# Design review: a minibinder against nicotinamide-nucleotide amidase

Target, nicotinamide-nucleotide amidase from Micromonosporaceae: MLPEEIVANLFKRHGLTLATAESLTGGMVGERVTSVPGASAYYLGGVITYATEAKRDVLGVSADVLRTDGPVSSRAASEMALRASERFGSSVGVATTGVAGPAMQDGHPVGTLFVGICCHGQVRCLPFRGPDGSREEIRRWASEMALNAVIDAVRDARPVGDR

Starting binder, 78 residues: SKAEEQALINKIRVLFFKGYGSQGKEISEDEIVKELDELIKLNPEFAAAYKKLVEAKSPKDKAEAEAVLNTALYAAAR

The site pairs a target strand, R124 to R129, with a helix carrying M145, N148, D152, A153 and D156. It offers nonpolar surface around L126, P127 and F128, accessible backbone, and both positive and negative charges. Throughout, residues numbered above 100 belong to the target and the rest to the binder.

On binder helix 1, F17 lies across strand and helix, Y20 meets the strand, and R13 and K18 pair with target aspartates. The following loop bonds to V123. Helix 4 follows the strand with E64, A67, N70 and T71, and reaches the target helix with Y74.

All structures here, and all verdicts on whether binding rises, falls or holds, are computed rather than measured. Each step makes substitutions in the working design, the best one so far.

## Step 1: R13F+K25Y+E64Y

Binder R13 and E64 form salt bridges with target D152 and R129, respectively, while K25 has no consistent partner. The variant ranks far lower than the starting design.

F13 and Y64 rest against the same partners without complementing their charges, Y25 only grazes R124, and the loop's bond to V123 disappears. Losing the salt bridges is a likely cause, though the substitutions cannot be judged separately.

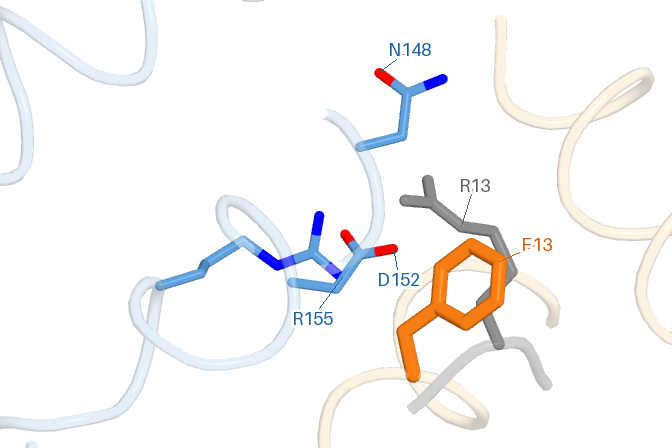
R13F near target N148, D152 and R155, with the old side chain in gray, the new one in orange and target residues in blue. These views use one predicted model apiece and draw its polar contacts as dashes; the description keeps to bonds found in a majority of the models.

## Step 2: T71S

Binder T71 lies against target R129 and hydrogen-bonds to its backbone. With serine, the binder is predicted to bind more tightly, and T71S enters the working design.

S71 keeps the hydrogen bond and gives up the packing. New bonds join the backbones of A67 and R129, and the K18 backbone to R124. Removing threonine's methyl group may let helix 4 settle more comfortably against the strand.

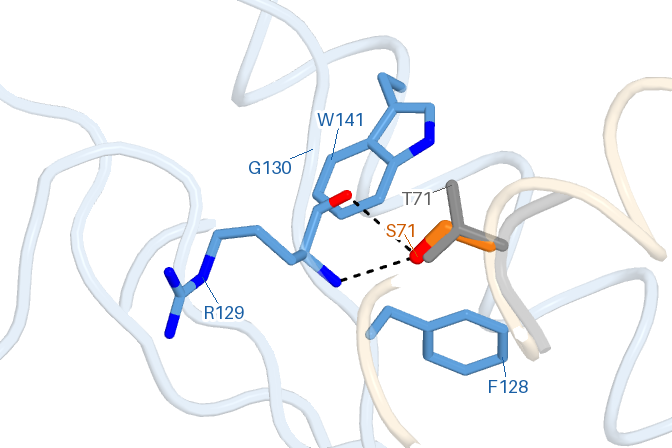
T71S beside target F128, R129, G130 and W141.

## Step 3: F17L+A67W

Binder F17 contacts target R124, L126, D152, A153 and D156, and its backbone bonds to R124. A67 sits against P127 and F128 and bonds to the R129 backbone. Computed binding drops sharply.

L17 loses both D156 and the bond to R124, while W67 adds packing with F114 and R129. Leucine may underfill the space left by the ring, or tryptophan may be too bulky so near the strand. Added contacts alone do not make a better design.

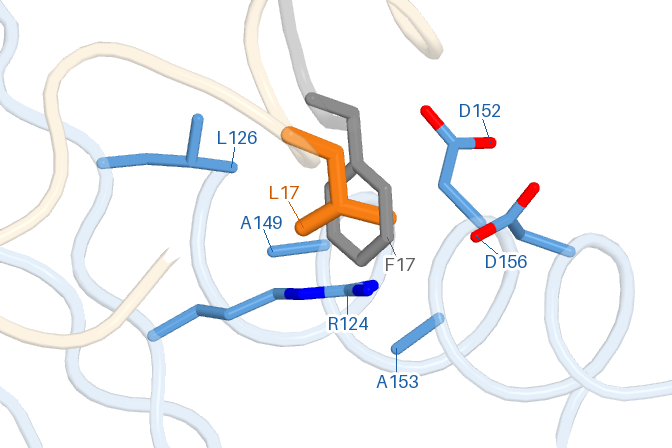
F17L among target R124, L126, D152, A153 and D156.

## Step 4: A67V+N70V

Binder A67 covers target P127 and F128, while N70 touches F128 and hydrogen-bonds to the P127 backbone. This pair is expected to hurt badly.

V67 still packs but loses the backbone bond to R129, and V70 makes only glancing contact. Valine appears too short at 70 to repay the lost hydrogen bond with packing. Its branching next to the backbone also tends to suit helices poorly.

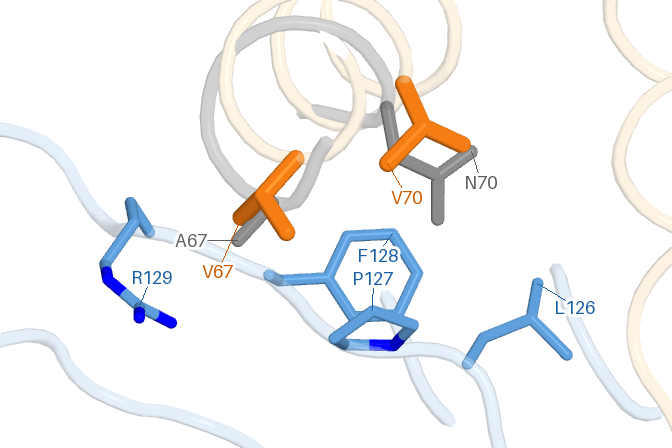
A67V+N70V along target L126, P127, F128 and R129.

## Step 5: S71K

The serine at binder position 71 hydrogen-bonds to the backbone of target R129. By the model, the lysine variant is much less likely to bind.

The complex cannot be placed reliably, so its contacts are unknown. A long, positive side chain plausibly fits poorly this close to the strand and to an arginine.

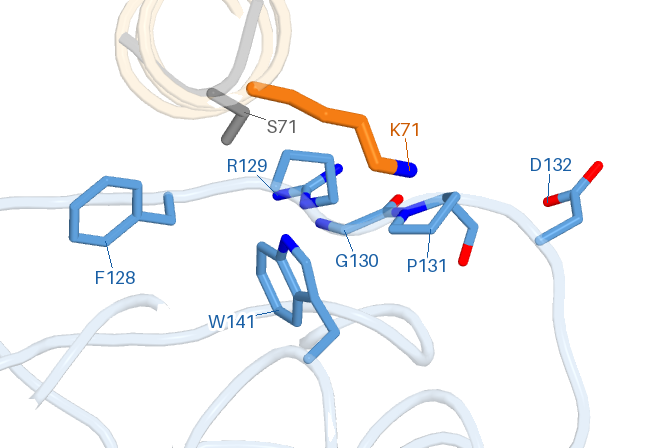
S71K laid onto the earlier design's pose, near target R129, G130, P131, D132 and W141.

## Step 6: K18Y+S22Q+S71Y

Binder K18 forms a salt bridge with target D156, while S22 and S71 bond to the backbone at V123 and R129. The combination ranks far below the working design.

All those polar links vanish. Y18 only brushes D156, Q22 shifts to R124, and Y71 spreads over R129, G130, P131 and W141. The new packing apparently cannot replace the lost bonds, but no single substitution can be blamed.

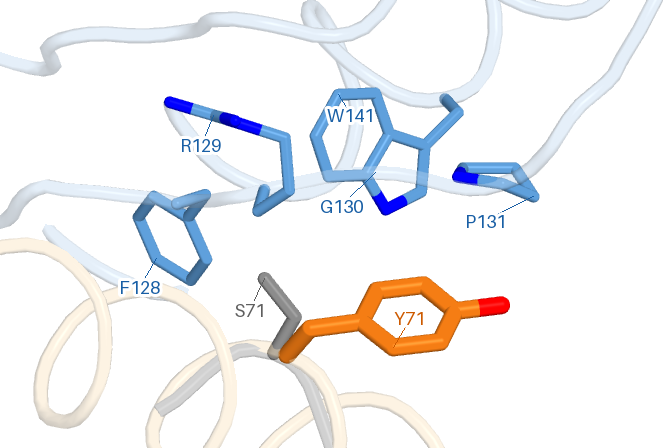
S71Y with target F128, R129, G130, P131 and W141.

## Step 7: F17Y+S22G+V68Y

Binder F17 spans the target strand and helix, S22 pairs with the V123 backbone, and V68 leans on R129. Predicted binding is much weaker.

Y17 keeps most of the ring's contacts but loses D152. G22 releases V123, and although Y68 still meets R129, neighboring A67 loses its bond there. A more flexible loop, an awkwardly placed hydroxyl at 17 or bulk at 68 could each contribute.

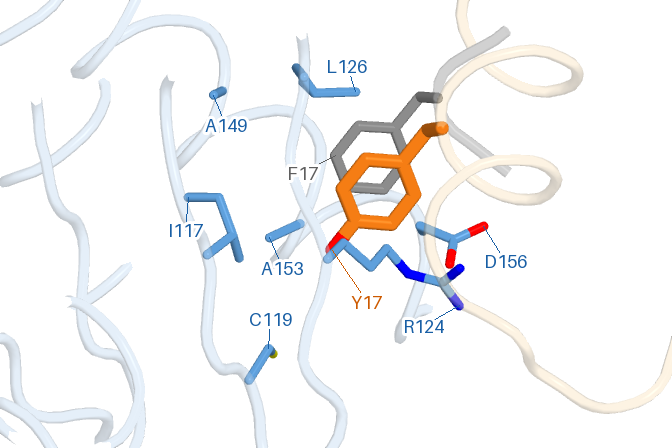
F17Y among target I117, R124, L126, A153 and D156.

## Step 8: F17M+V68P+Y74K

Binder F17 covers the patch around target L126 and A153, and V68 touches R129. Y74 lies against F128, M145, N148 and D152, hydrogen-bonding to the last. Computed binding goes down steeply.

No dependable arrangement of the complex emerges. The variant removes broadly packed aromatic rings and puts a helix-breaking proline inside helix 4, either of which could undo the interface.

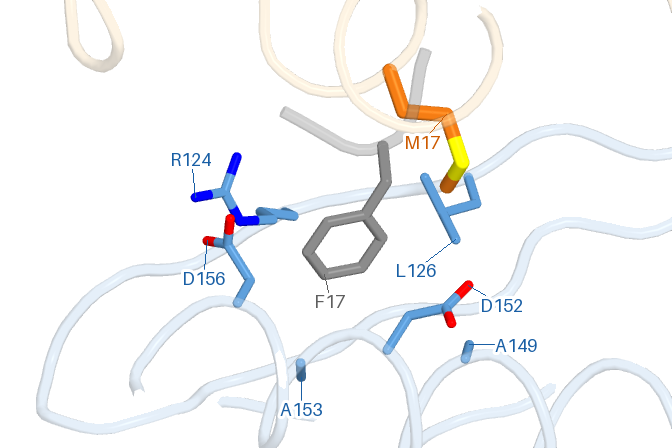
F17M laid onto the earlier design's pose, among target R124, L126, D152, A153 and D156.

## Step 9: V68S

Binder V68 rests against target R129. Serine here ranks lower, so the working design still carries only T71S.

S68 scarcely reaches the arginine. This isolated substitution suggests that nonpolar contact with R129 is useful, as arginine has a hydrocarbon stem beneath its charged tip.

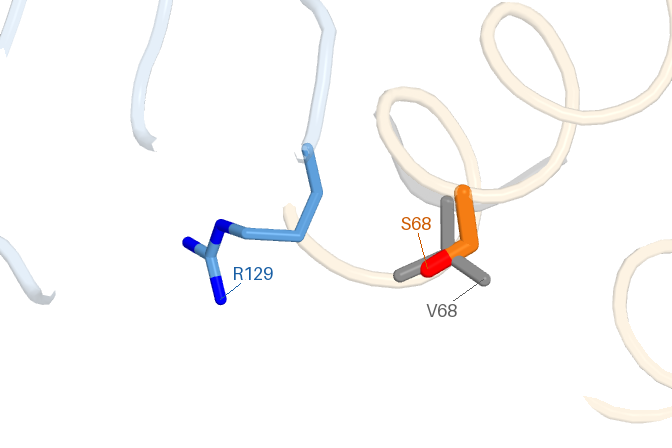
V68S beside target R129.

## Step 10: Y20K+E64D

Binder Y20 lies on target L126 and P127, with its backbone bonded to R124, and E64 pairs with R129. Computed binding is essentially unchanged, and the pair is not adopted.

K20 contacts R124 and L126, and D64 preserves the salt bridge. Unless opposing effects cancel, position 20 does not need a ring and position 64 accepts a shorter acid.

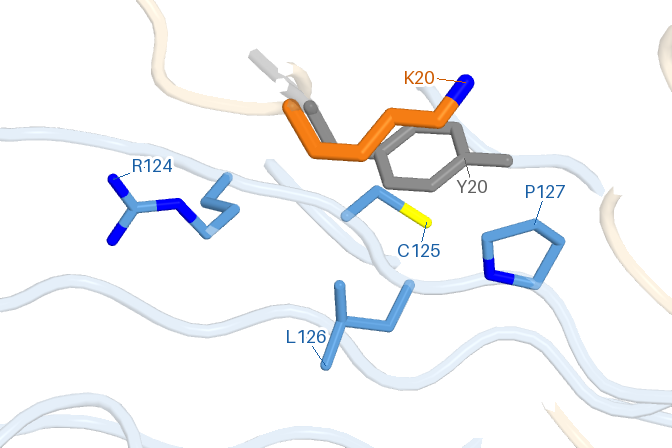
Y20K along target R124, C125, L126 and P127.

## Step 11: S22E+N70L

Binder S22 touches target V123 and bonds with it backbone to backbone. N70 contacts F128 and bonds to the P127 backbone. The substitutions are expected to help, and both join the working design.

E22 retains the backbone bond and gains no salt bridge. L70 trades asparagine's hydrogen bond for packing across L126, P127 and F128. Covering this nonpolar patch is a plausible source of the gain, though neither substitution is tested alone. The backbone bonds gained in step 2 disappear, so they seem dispensable.

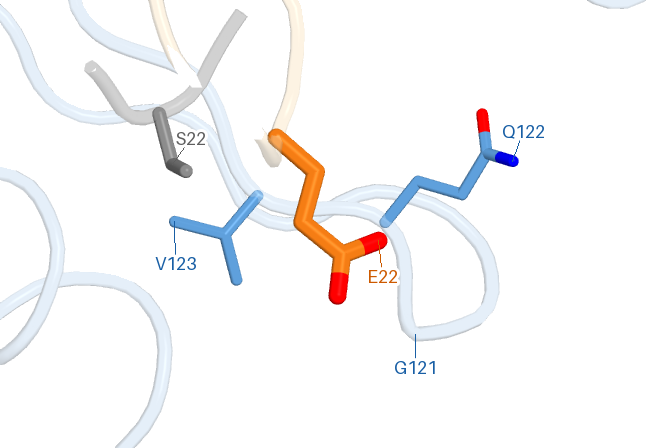
S22E near target G121, Q122 and V123, with the old binder laid onto the new pose.

## Step 12: F17W

Binder F17 sits among target R124, L126, D152, A153 and D156. Tryptophan ranks about level with it, and the working design keeps phenylalanine.

W17 preserves these contacts, reaches I117 and hydrogen-bonds to D156, while K18 loses its salt bridge to that aspartate. The larger ring fits, but the gains and the loss may offset each other.

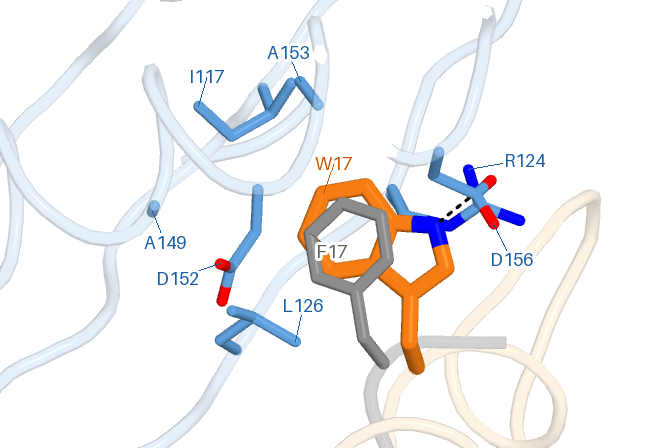
F17W among target I117, R124, L126, D152, A153 and D156.

## Step 13: G21Q+E22F+L70W

Binder G21 skims target V123 and R124, E22 bonds to the V123 backbone, and L70 covers L126 through F128. The model finds this variant far less likely to bind.

Q21 adds little, and F22 touches V123 without the bond. W70 contacts L126 and F128 and bonds to the P127 backbone. Contacts also fall away at F17, A67 and Y74, which suggests that the added bulk disturbs the seating of both helices.

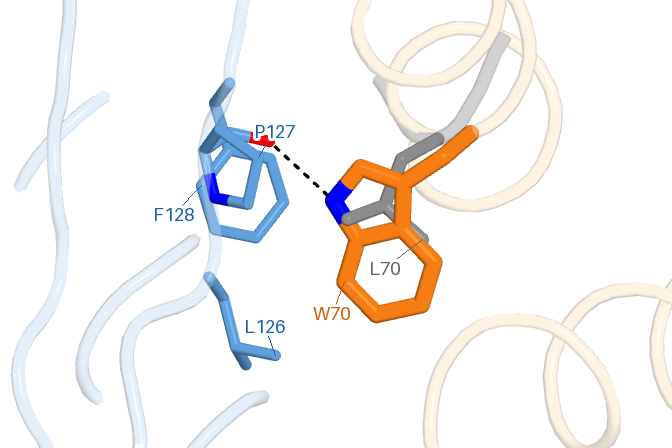
L70W against target L126, P127 and F128.

## Step 14: F17I+E22S

Binder F17 reaches from target R124 to D156, and E22 holds the V123 backbone. The variant is predicted to bind more weakly.

I17 keeps L126, D152 and A153 but loses R124 and D156, and S22 has no lasting contact. Serine at 22 bonds to V123 in earlier designs, so suspicion falls more on the smaller, branched isoleucine, although its effect is not isolated.

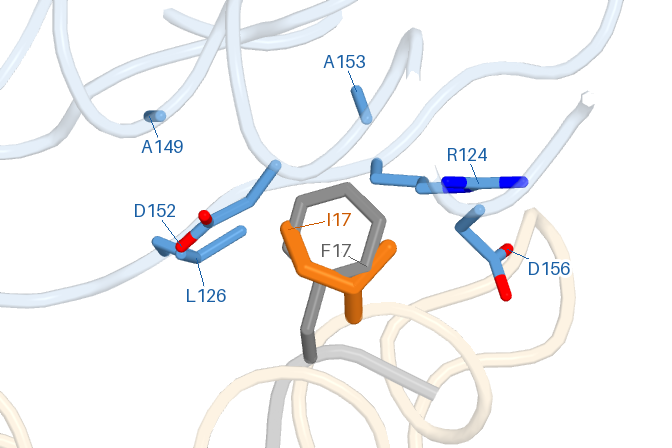
F17I with target R124, L126, D152, A153 and D156.

## Step 15: E64Q

Binder E64 lies against target R129 and forms a salt bridge with it. Computed binding goes down with glutamine.

Q64 hardly engages the arginine. Because glutamine is nearly the same size as glutamate but neutral, the result points to the negative charge as the useful feature.

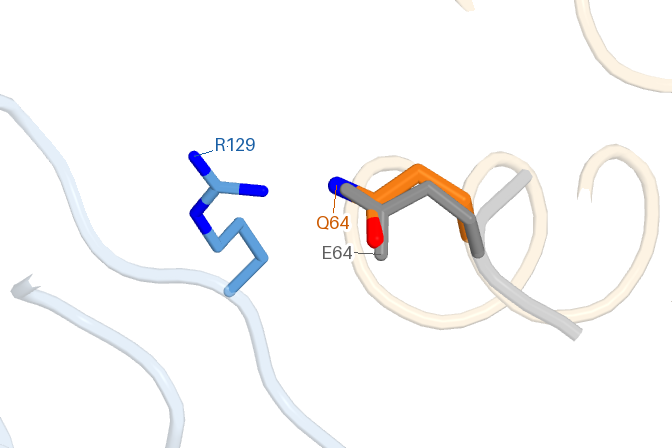
E64Q beside target R129.

## Step 16: F17W+S28P+E45D

Binder F17 lies between the target strand and helix. Neither S28, in a loop, nor E45, in helix 3, makes sustained contact with the target. The combination ranks higher and becomes the working design.

As in step 12, W17 adds I117 and a hydrogen bond to D156, while K18 loses its salt bridge. P28 and D45 stay out of the interface. Since F17W alone is neutral, the gain seems to need one or both of them, and the contacts do not explain why. Proline might stiffen the loop.

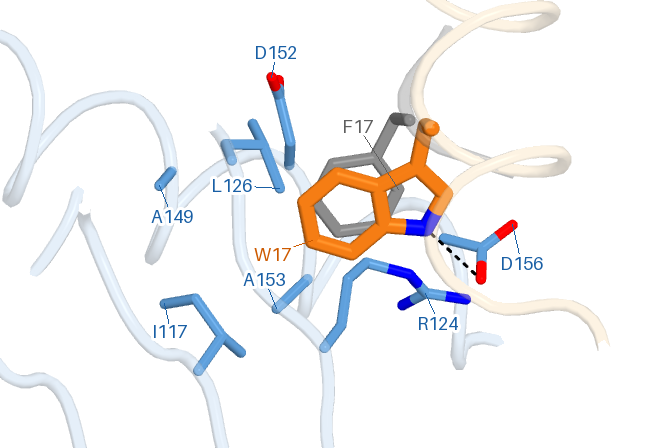
F17W surrounded by target I117, R124, L126, A149, D152, A153 and D156.

## Step 17: G21R+E64Y

Binder G21 lightly touches target R124, and E64 pairs with R129. Together, the substitutions are expected to hurt.

R21 presses against R124, bringing positive charges together, and Y64 meets R129 without a salt bridge. W17 also loses its hold on D156. Added repulsion and lost attraction are both likely contributors.

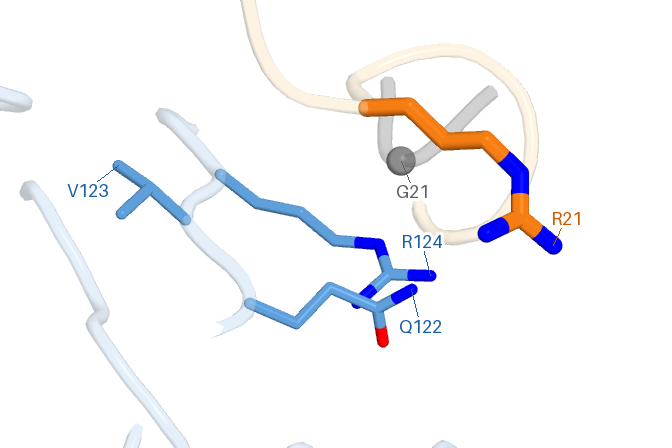
G21R near target Q122, V123 and R124.

## Step 18: A67W+L70I+Y74W

Binder A67 and L70 cover the target strand around P127 and F128, while Y74 extends from F128 to M145, N148 and D152. This variant ranks much lower and is set aside.

W67 again reaches F114 and R129, but I70 loses L126. W74 keeps a hydrogen bond to D152, yet lies on L126 and F128 and leaves M145 and N148. Reduced contact with the target helix may matter, as may crowding at 67.

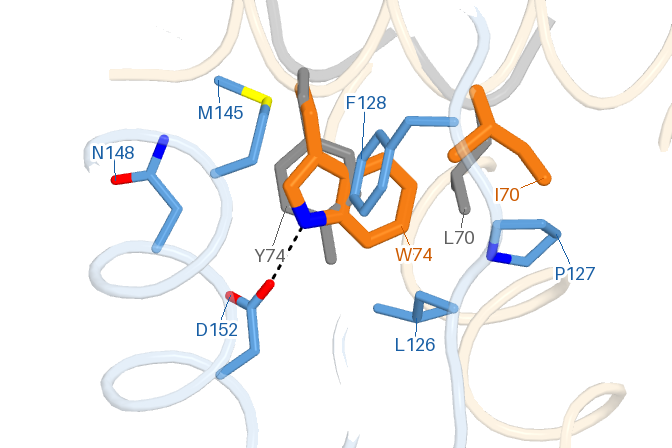
Y74W+L70I with target L126, P127, F128, M145, N148 and D152.

## The final design

The best design overall comes from step 16 and carries F17W+S22E+S28P+E45D+N70L+T71S. It ranks far higher than the start, and its interface is predicted with confidence.

Final binder: SKAEEQALINKIRVLFWKGYGEQGKEIPEDEIVKELDELIKLNPDFAAAYKKLVEAKSPKDKAEAEAVLLSALYAAAR

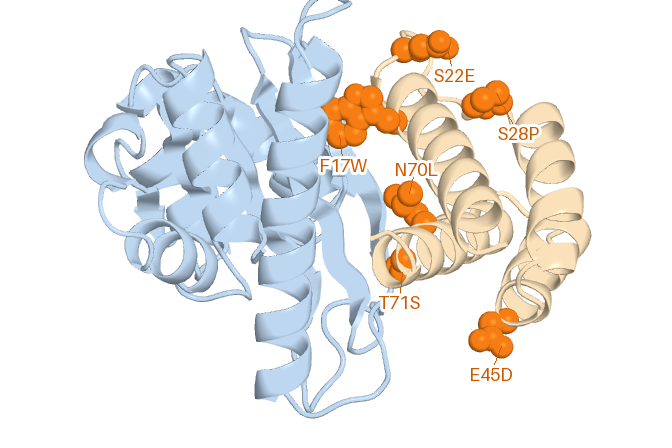
The final complex, with the target in pale blue, the binder in pale orange and side chains that differ from the start as orange spheres.

## What this target wants from a binder

The predictions favor aromatic residues that span the target's strand and helix: tryptophan or phenylalanine at binder position 17, and tyrosine at 74, where it also bonds to D152. Along the strand, they favor leucine at 70 over L126, P127 and F128, flanked by small residues: alanine at 67 and a serine at 71 that bonds to the R129 backbone.

Around this core, the preferred designs complement the target's charges. R129 is best served by an acid at 64 and nonpolar contact from valine at 68, both supported by single substitutions. Arginine at 13 pairs with D152, though its value is tested only in combination. Position 20 appears more tolerant.

The predictions argue against removing the charge at 64 or placing lysine at 71. With less certainty, because the substitutions come in groups, they also disfavor nonaromatic residues or tyrosine at 17, larger residues at 21, 67 or 71, valine, isoleucine or tryptophan at 70, and proline within helix 4.